Researcher: The target is a Sushi domain-containing protein from Salmoninae.

Target sequence: MFYSFHFYCIYHLINMKSSLTLLCLVVWVNVDASSAQTEPKDFCGPPPHLMNGDTNGGTRERYRNGESVQYVCQKYYILDPPSAYKTCHDGIWTRPITCLKPCTVDEELMKTQNIQFKYPPEDQTKVYATHGDLITFKCTGHSRLSPVSVDFRQQCINGVMNLPYCQ

Starting minibinder sequence: MSLLSLDELLDRAEEYARERGLRTRIKVERDGEYYLVRVRLSASPEELEEFAREVLRPNAEPVPAASYSGRRYFDYRELVFRIKAR

A model of the two together, with the target as the first chain:
């Protein structure tokens, strides 16, 4: 395409110094030739590390713009956002990805709170709730939900779940 | 129009799955006037259709464009529906 040259006509436009005119011409030519920019990178380096996850497959030292890398989370972790890909764009990997943490609910915690699962999962060594999962509890025995307790239906939020309390 | 509250619908879904030996994972997100409910069942396609027929209708609006990820998570299959929050 055409280059747009800017003359710095700080030379006195009305001044009759021919050297000022020559300076404008020289700068015009040089500016266009020498302003081939420090490139934004045409490629990205290796994809960023994902805590509690990894890339799906091997990685390279360089990726061209437009190339993508797929990520996966460890078992029970949830990818956020759900798009599993980062794409190289202008030498920068696209928006951050995280692996959202599961919640663990075991018998000792439930015993302490006098609660149990209303709908028990079968065949699990521990109950793992992934991020966003709902767990419904109920009181054990004749205990009742404390007035200051959270409700029986609770949600795992990135590794945090509030448990009901019965007494 | 929903005949069941969110809690009642979730109780029905969990009870349905328990009675049939199906595992469930249910996620709920509130978006303005609706709850968006994602139900994953350890179910065959036929069992998932029966669940949709017996539990969701007429109680909630299915979200067809969000049905099923391209990848199964173990033996789970997913249905997505929404129900008006009151």
């Amino acid at each position: 395409m055409f280059y747009s040259f800017h003359f710095y006509c700080i030379y006195h436009l009305i001044n009759m110094k021919s050297s000022l005119t020559l300076l404008c011409l020289v700068v015009w030519v040089n500016v266009d030739a020498s302003s081939a920019q420090t490139e934004p990178k045409d490629f990205c380096g290796p994809p960023p590390h994902l805590m509690n996850g990894d890339t799906n497959g091997g990685t390279r030292e360089r990726y061209r713009n437009g190339e993508s890398v797929q990520y996966v989370c460890q078992k029970y972790y949830i990818l956020d956002p759900p798009s599993a890909y980062k794409t190289c764009h202008d030498g920068i990997w696209t928006r951050p990805i995280t692996c959202l943490k599961p919640c663990t609910v075991d018998e000792e915690l439930m015993k302490t709170q006098n609660i149990q699962f209303k709908y028990p999962p079968e065949d699990q060594t521990k109950v793992y709730a992934t991020h966003g999962d709902l767990i419904t509890f109920k009181c054990t025995g004749h205990s009742r939900l404390s007035p200051v307790s959270v409700d029986f239906r609770q949600q795992c939020i990135n590794g945090v779940m509030n448990l009901p309390y019965c007494q | 129009m929903s005949l069941l509250s969110l809690d009642e619908l979730l109780d029905r879904a969990e009870e349905y799955a328990r009675e049939r030996g199906l595992r469930t994972r249910i996620k709920v997100e509130r978006d303005g006037e609706y709850y968006l409910v994602r139900v994953r069942l350890s179910a065959s396609p036929e069992e998932l259709e029966e669940f949709a027929r017996e539990v969701l209708r007429p109680n909630a609006e299915p979200v067809p464009a969000a049905s099923y990820s391209g990848r199964r998570y173990f033996d789970y299959r997913e249905l997505v529906f929404r129900i008006k929050a009151r």

Modeller: None of these binders has been made or tested, so all structures and binding effects are predictions.

Researcher: Does D7A, in the binder's first helix, improve predicted binding, or is it a liability?

Modeller: It's a predicted liability, so the start remains the running best. Alanine removes a negative charge, but neither version has a reliable placement on the target, so no contact explains the loss.

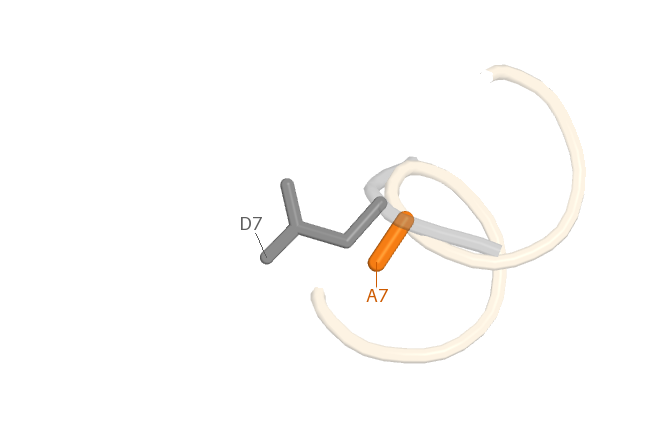
Binder D7A, with the old side chain gray and the new one orange; target residues, blue in close-ups, are too distant to appear here. Only one of the repeated predictions is pictured each time, with dashes for its possible hydrogen bonds; the description keeps to bonds found in a majority of the models.

Researcher: Is the effect of L10R on computed affinity positive, negative, or null?

Modeller: Negative, and binder L10 stays. A hydrophobic side chain in the first helix becomes long and charged. That could disturb local packing, though the binding mode is uncertain before and after.

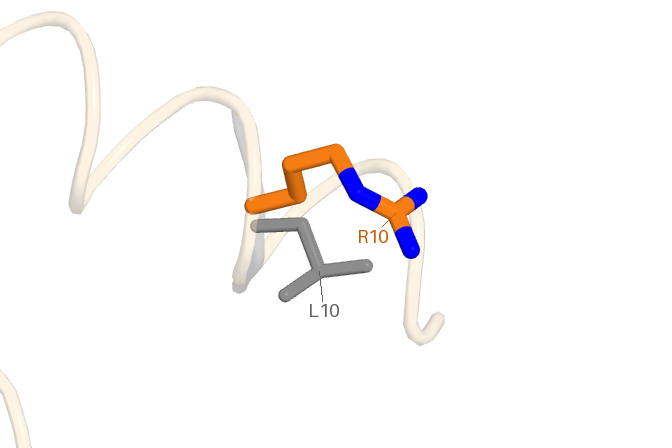
Binder L10R, with no target residue near enough to draw.

Researcher: What does P62V do to the modelled strength of the complex?

Modeller: Nothing notable, so it isn't kept. Valine lifts proline's backbone restraint in a binder loop, but the candidate still has no well-defined position on the target.

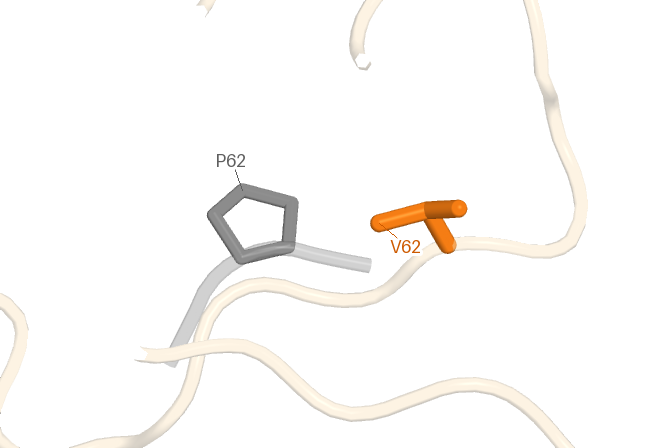
Binder P62V, with no target residue in range.

Researcher: Do E14M and K27H together improve predicted binding, or are they a liability?

Modeller: Neither; the pair is neutral and isn't carried forward. The binder loses an acid in its first helix and a lysine in its first strand. The docking remains uncertain, and I can't tell whether both effects are small or cancel out.

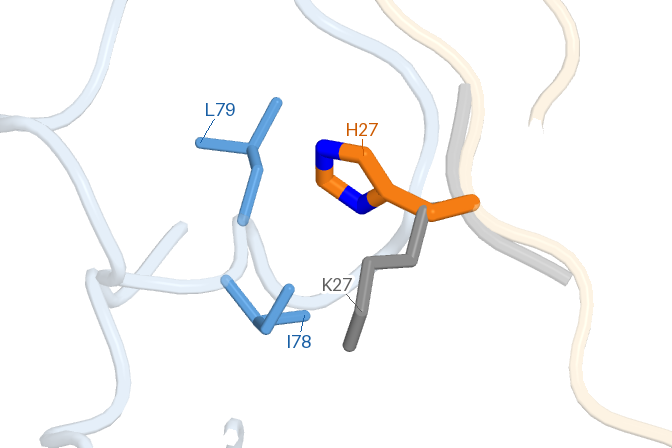
Binder K27H, shown with target I78 and L79.

Researcher: Is the effect of E14I with E15Y positive, negative, or null?

Modeller: Negative for predicted affinity. Adjacent glutamates in the binder's first helix give way to a branched hydrophobe and an aromatic ring. There are no dependable contacts to compare, and neither substitution can be blamed alone.

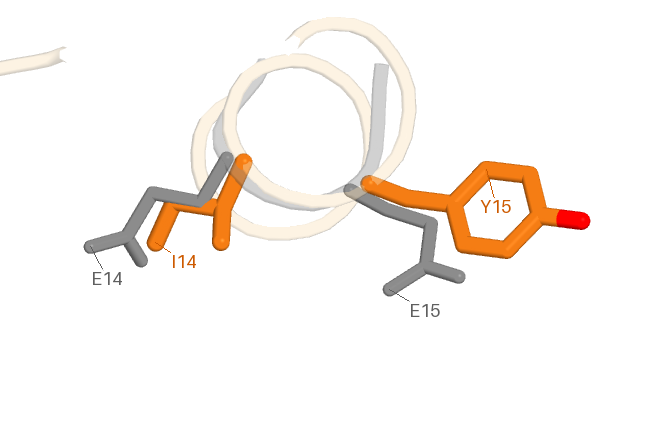
Binder E14I and E15Y, with no target residue close enough to show.

Researcher: What does R25M do to the strength of the complex?

Modeller: It's predicted to weaken it. Methionine keeps a long side chain on the binder's first strand but lacks arginine's charge and hydrogen-bond donors. Those may matter, although neither model is settled enough to identify a partner.

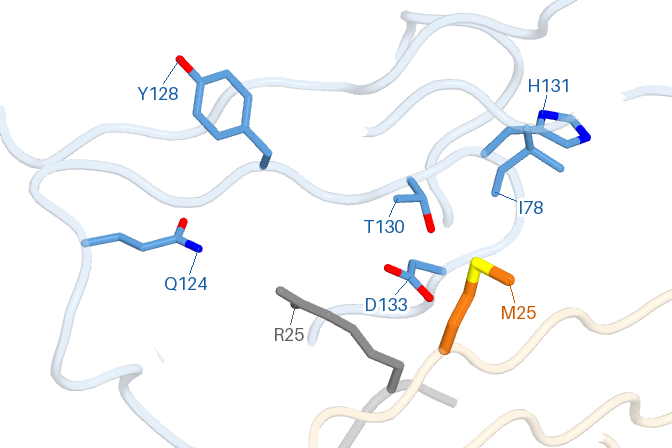
Binder R25M, with target I78, Q124, Y128, T130, H131 and D133.

Researcher: Does R25W with F74K improve binding, or is it a liability?

Modeller: It's a predicted liability. The binder trades a charge for a bulky ring on its first strand, and a ring for a charge in a loop. With the placement unresolved, contacts can't say which trade hurts.

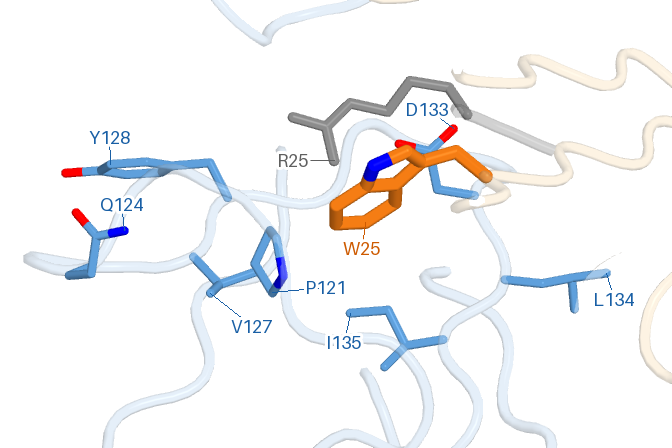
Binder R25W, with target P121, Q124, V127, Y128, D133, L134 and I135.

Researcher: Is the computed effect of E14I plus F74Y on affinity positive, negative, or null?

Modeller: Negative. The binder's loop ring gains a hydroxyl, and its helix again receives isoleucine. Both candidates carrying E14I fare worse, which casts suspicion on it, but neither isolates it or docks convincingly.

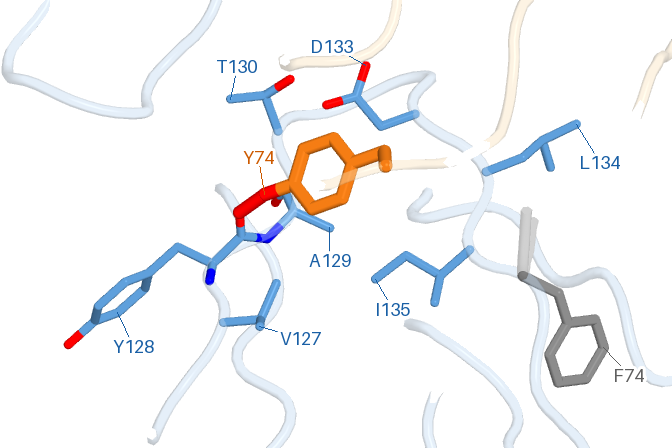
Binder F74Y, with target V127, Y128, A129, T130, D133, L134 and I135.

Researcher: What does R25N do to the modelled strength of the complex?

Modeller: Weakens it, again without trustworthy contacts. Short, polar asparagine and hydrophobic methionine both fall short at binder position 25, so I infer that arginine's charge, perhaps with its reach, is useful.

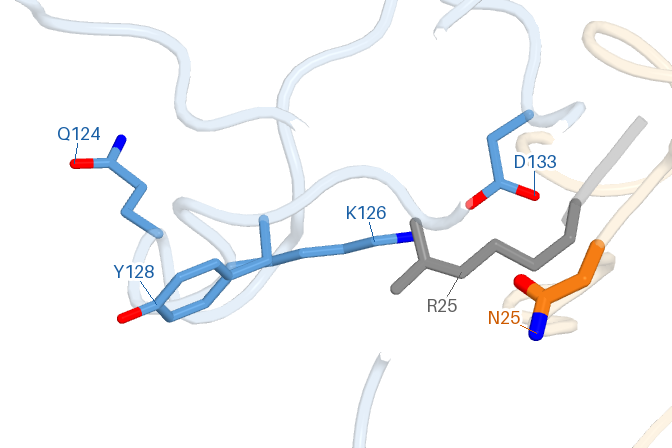
Binder R25N, with target Q124, K126, Y128 and D133.

Researcher: Do E14S and I26R help binding, or are they a liability?

Modeller: A liability, by prediction. Serine is less favorable in a helix than glutamate, and arginine puts a charge at a hydrophobic position in the binder's first strand. Either could cost something, but the binding geometry is too uncertain to tell.

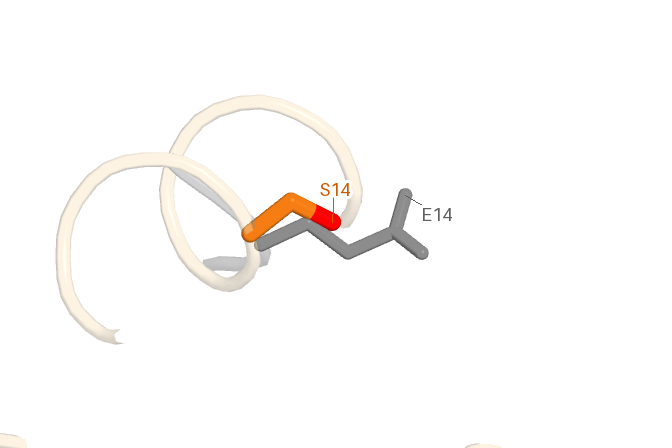
Binder E14S, with no target residue within drawing distance.

Researcher: Is the effect of E47S on expected affinity positive, negative, or null?

Modeller: Null, and it isn't retained. Removing this charge from the binder's second helix leaves the docking as undefined as before.

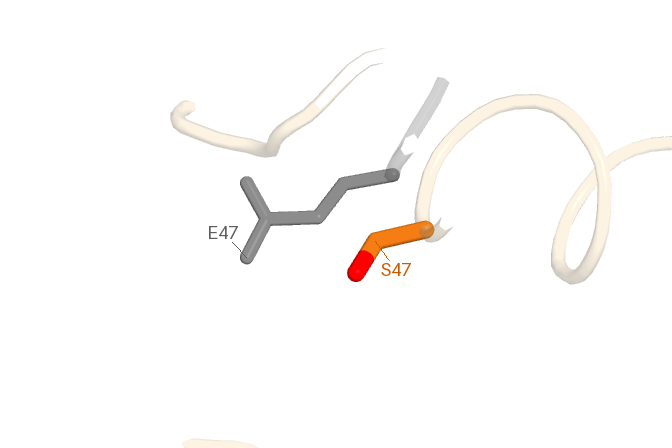
Binder E47S, with no target residue nearby to display.

Researcher: What do D7E and E14D do to the strength of the complex?

Modeller: They weaken it in the prediction, so the start is still the running best. Both positions in the binder's first helix keep their charge, while one side chain lengthens and the other shortens. Reach or helix stability may therefore matter, though no reliable contacts confirm that.

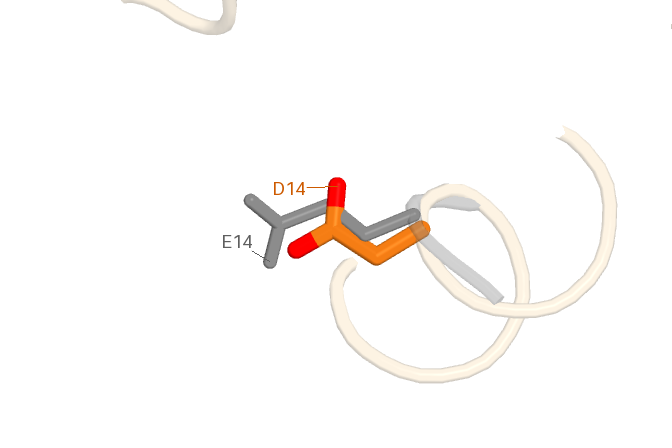
Binder E14D, with no target residue close enough to include.

Researcher: Do E15K and R18Y improve binding, or are they a liability?

Modeller: They improve predicted binding greatly, and this candidate becomes the running best. The binder now takes a defined position on the target. On its first helix, K15 lies against target Y119, while Y18 rests against target Y119 and P120.

Tyrosine offers a flat face to the aromatic and proline rings, and lysine's hydrocarbon stretch can lie along a ring too. That plausibly anchors the helix to this target loop, but the credit belongs to the pair.

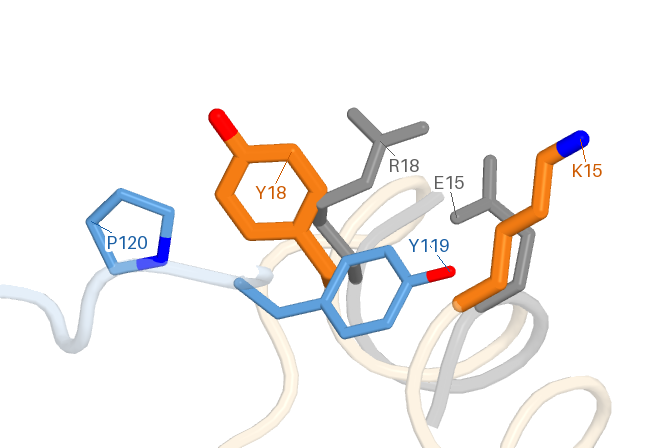
Binder R18Y and E15K, with target Y119 and P120.

Researcher: On that background, is the effect of I26M positive, negative, or null?

Modeller: Positive for predicted affinity, so M26 joins the running best. This residue in the binder's first strand makes a backbone-to-backbone hydrogen bond with target strand residue L134 both before and after. That contact doesn't explain the gain; flexible methionine may simply fit its surroundings better.

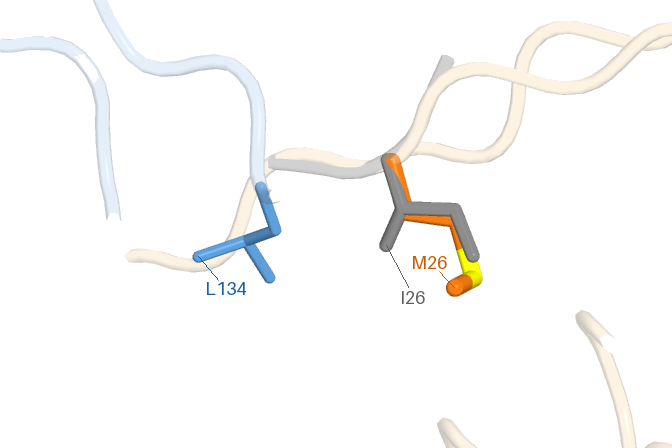
Binder I26M, with target L134.

Researcher: What does R72D do to the modelled strength of the complex?

Modeller: Strengthens it, and it is carried forward. Binder R72, in a loop, has no persistent target contact, whereas D72 sits against target Y76. Neighboring binder Y73 also gains packing with target Y76 and Y128.

Removing a positive charge may help this loop approach the region around target K75. The gain comes even though binder R71 ends up near that like-charged lysine and binder R25 loses its salt bridge to target D133.

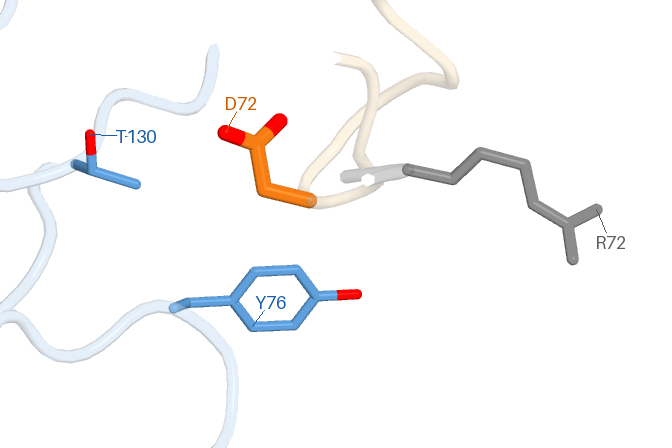
Binder R72D, with target Y76 and T130.

Researcher: Does K15R improve predicted binding, or is it a liability?

Modeller: Neither; it's neutral, and the running best keeps K15. Both side chains reach from the binder's first helix to lie against target Y119, suggesting that either long, positive residue can serve.

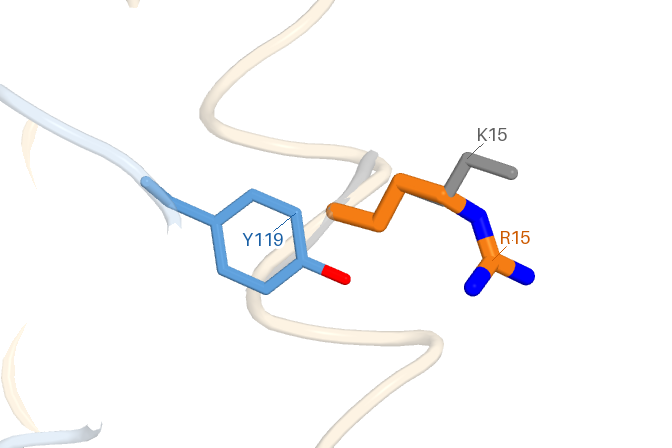
Binder K15R, with target Y119.

Researcher: Is the effect of K27Y with K84V positive, negative, or null?

Modeller: Strongly negative for computed affinity, so neither is kept. Binder K27, on the first strand, hydrogen-bonds to target T130 and the H131 backbone, touches G132 and D133, and forms a salt bridge with D133. Tyrosine only lies against target H131 and G132.

Binder R40 also loses its bonds to target T130 and D133, while binder R25 regains its bridge to target D133 but loses contact with I135. Binder position 84, on the fourth strand, has no lasting target contact either way. The loss of K27's polar network is thus the likelier cause, though it isn't isolated.

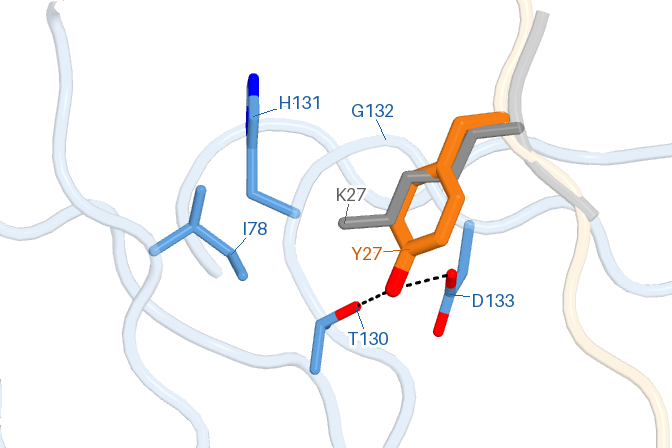
Binder K27Y, with target I78, T130, H131, G132 and D133.

Researcher: What does R40K do to the predicted strength of the complex?

Modeller: Nothing notable, so R40 stays. From the binder's second strand, arginine makes a hydrogen bond to target T130 and a salt bridge to D133, while lysine holds no consistent contact. Those bonds seem dispensable, perhaps because binder K27 engages the same residues.

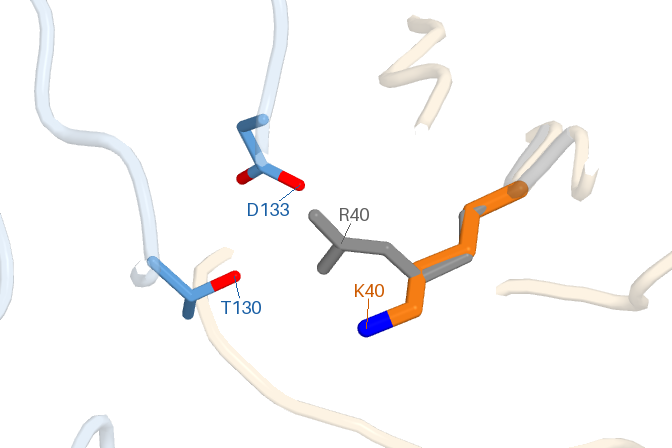
Binder R40K, with target T130 and D133.

Researcher: Which candidate is best overall?

Modeller: The one carrying E15K, R18Y, I26M and R72D. Its predicted binding is far better than the start's, and its interface is modelled with confidence.

Final sequence: MSLLSLDELLDRAEKYAYERGLRTRMKVERDGEYYLVRVRLSASPEELEEFAREVLRPNAEPVPAASYSGRDYFDYRELVFRIKAR

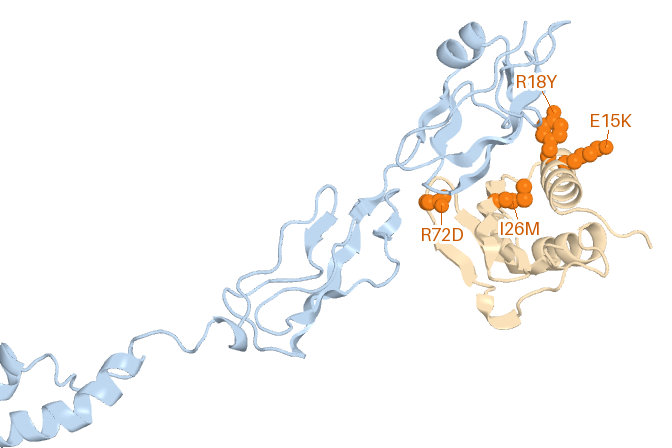
The whole final complex, with the target pale blue, the binder pale orange and side chains that differ from the start as orange spheres.

Researcher: What does this target want from a binder?

Modeller: The predictions favor a first helix that covers the target's Y119 and P120 loop, with tyrosine at binder position 18 and lysine or arginine at 15. Acids on that helix complement nearby positive charges: binder D11 pairs with target K118, and binder D7 and E14 with target R153, which binder L10 also touches. Keeping D7, L10 and E14 looks prudent, though their substitutions come from uncertain complexes, and E14 never changes alone and tolerates methionine alongside K27H.

On the binder's first strand, they favor methionine at 26, with its backbone bonded to target L134, flanked by long, positive residues. Binder R25 reaches the backbone of target Y128, and binder K27 engages target T130 through D133, while binder R40's contacts appear optional. In the binder loop facing target Y76, they favor aspartate over arginine at 72, beside the aromatic Y73.

They argue against methionine or asparagine at binder position 25, alanine at 7 and arginine at 10. The strongest warning is against tyrosine in place of binder K27, at least together with K84V.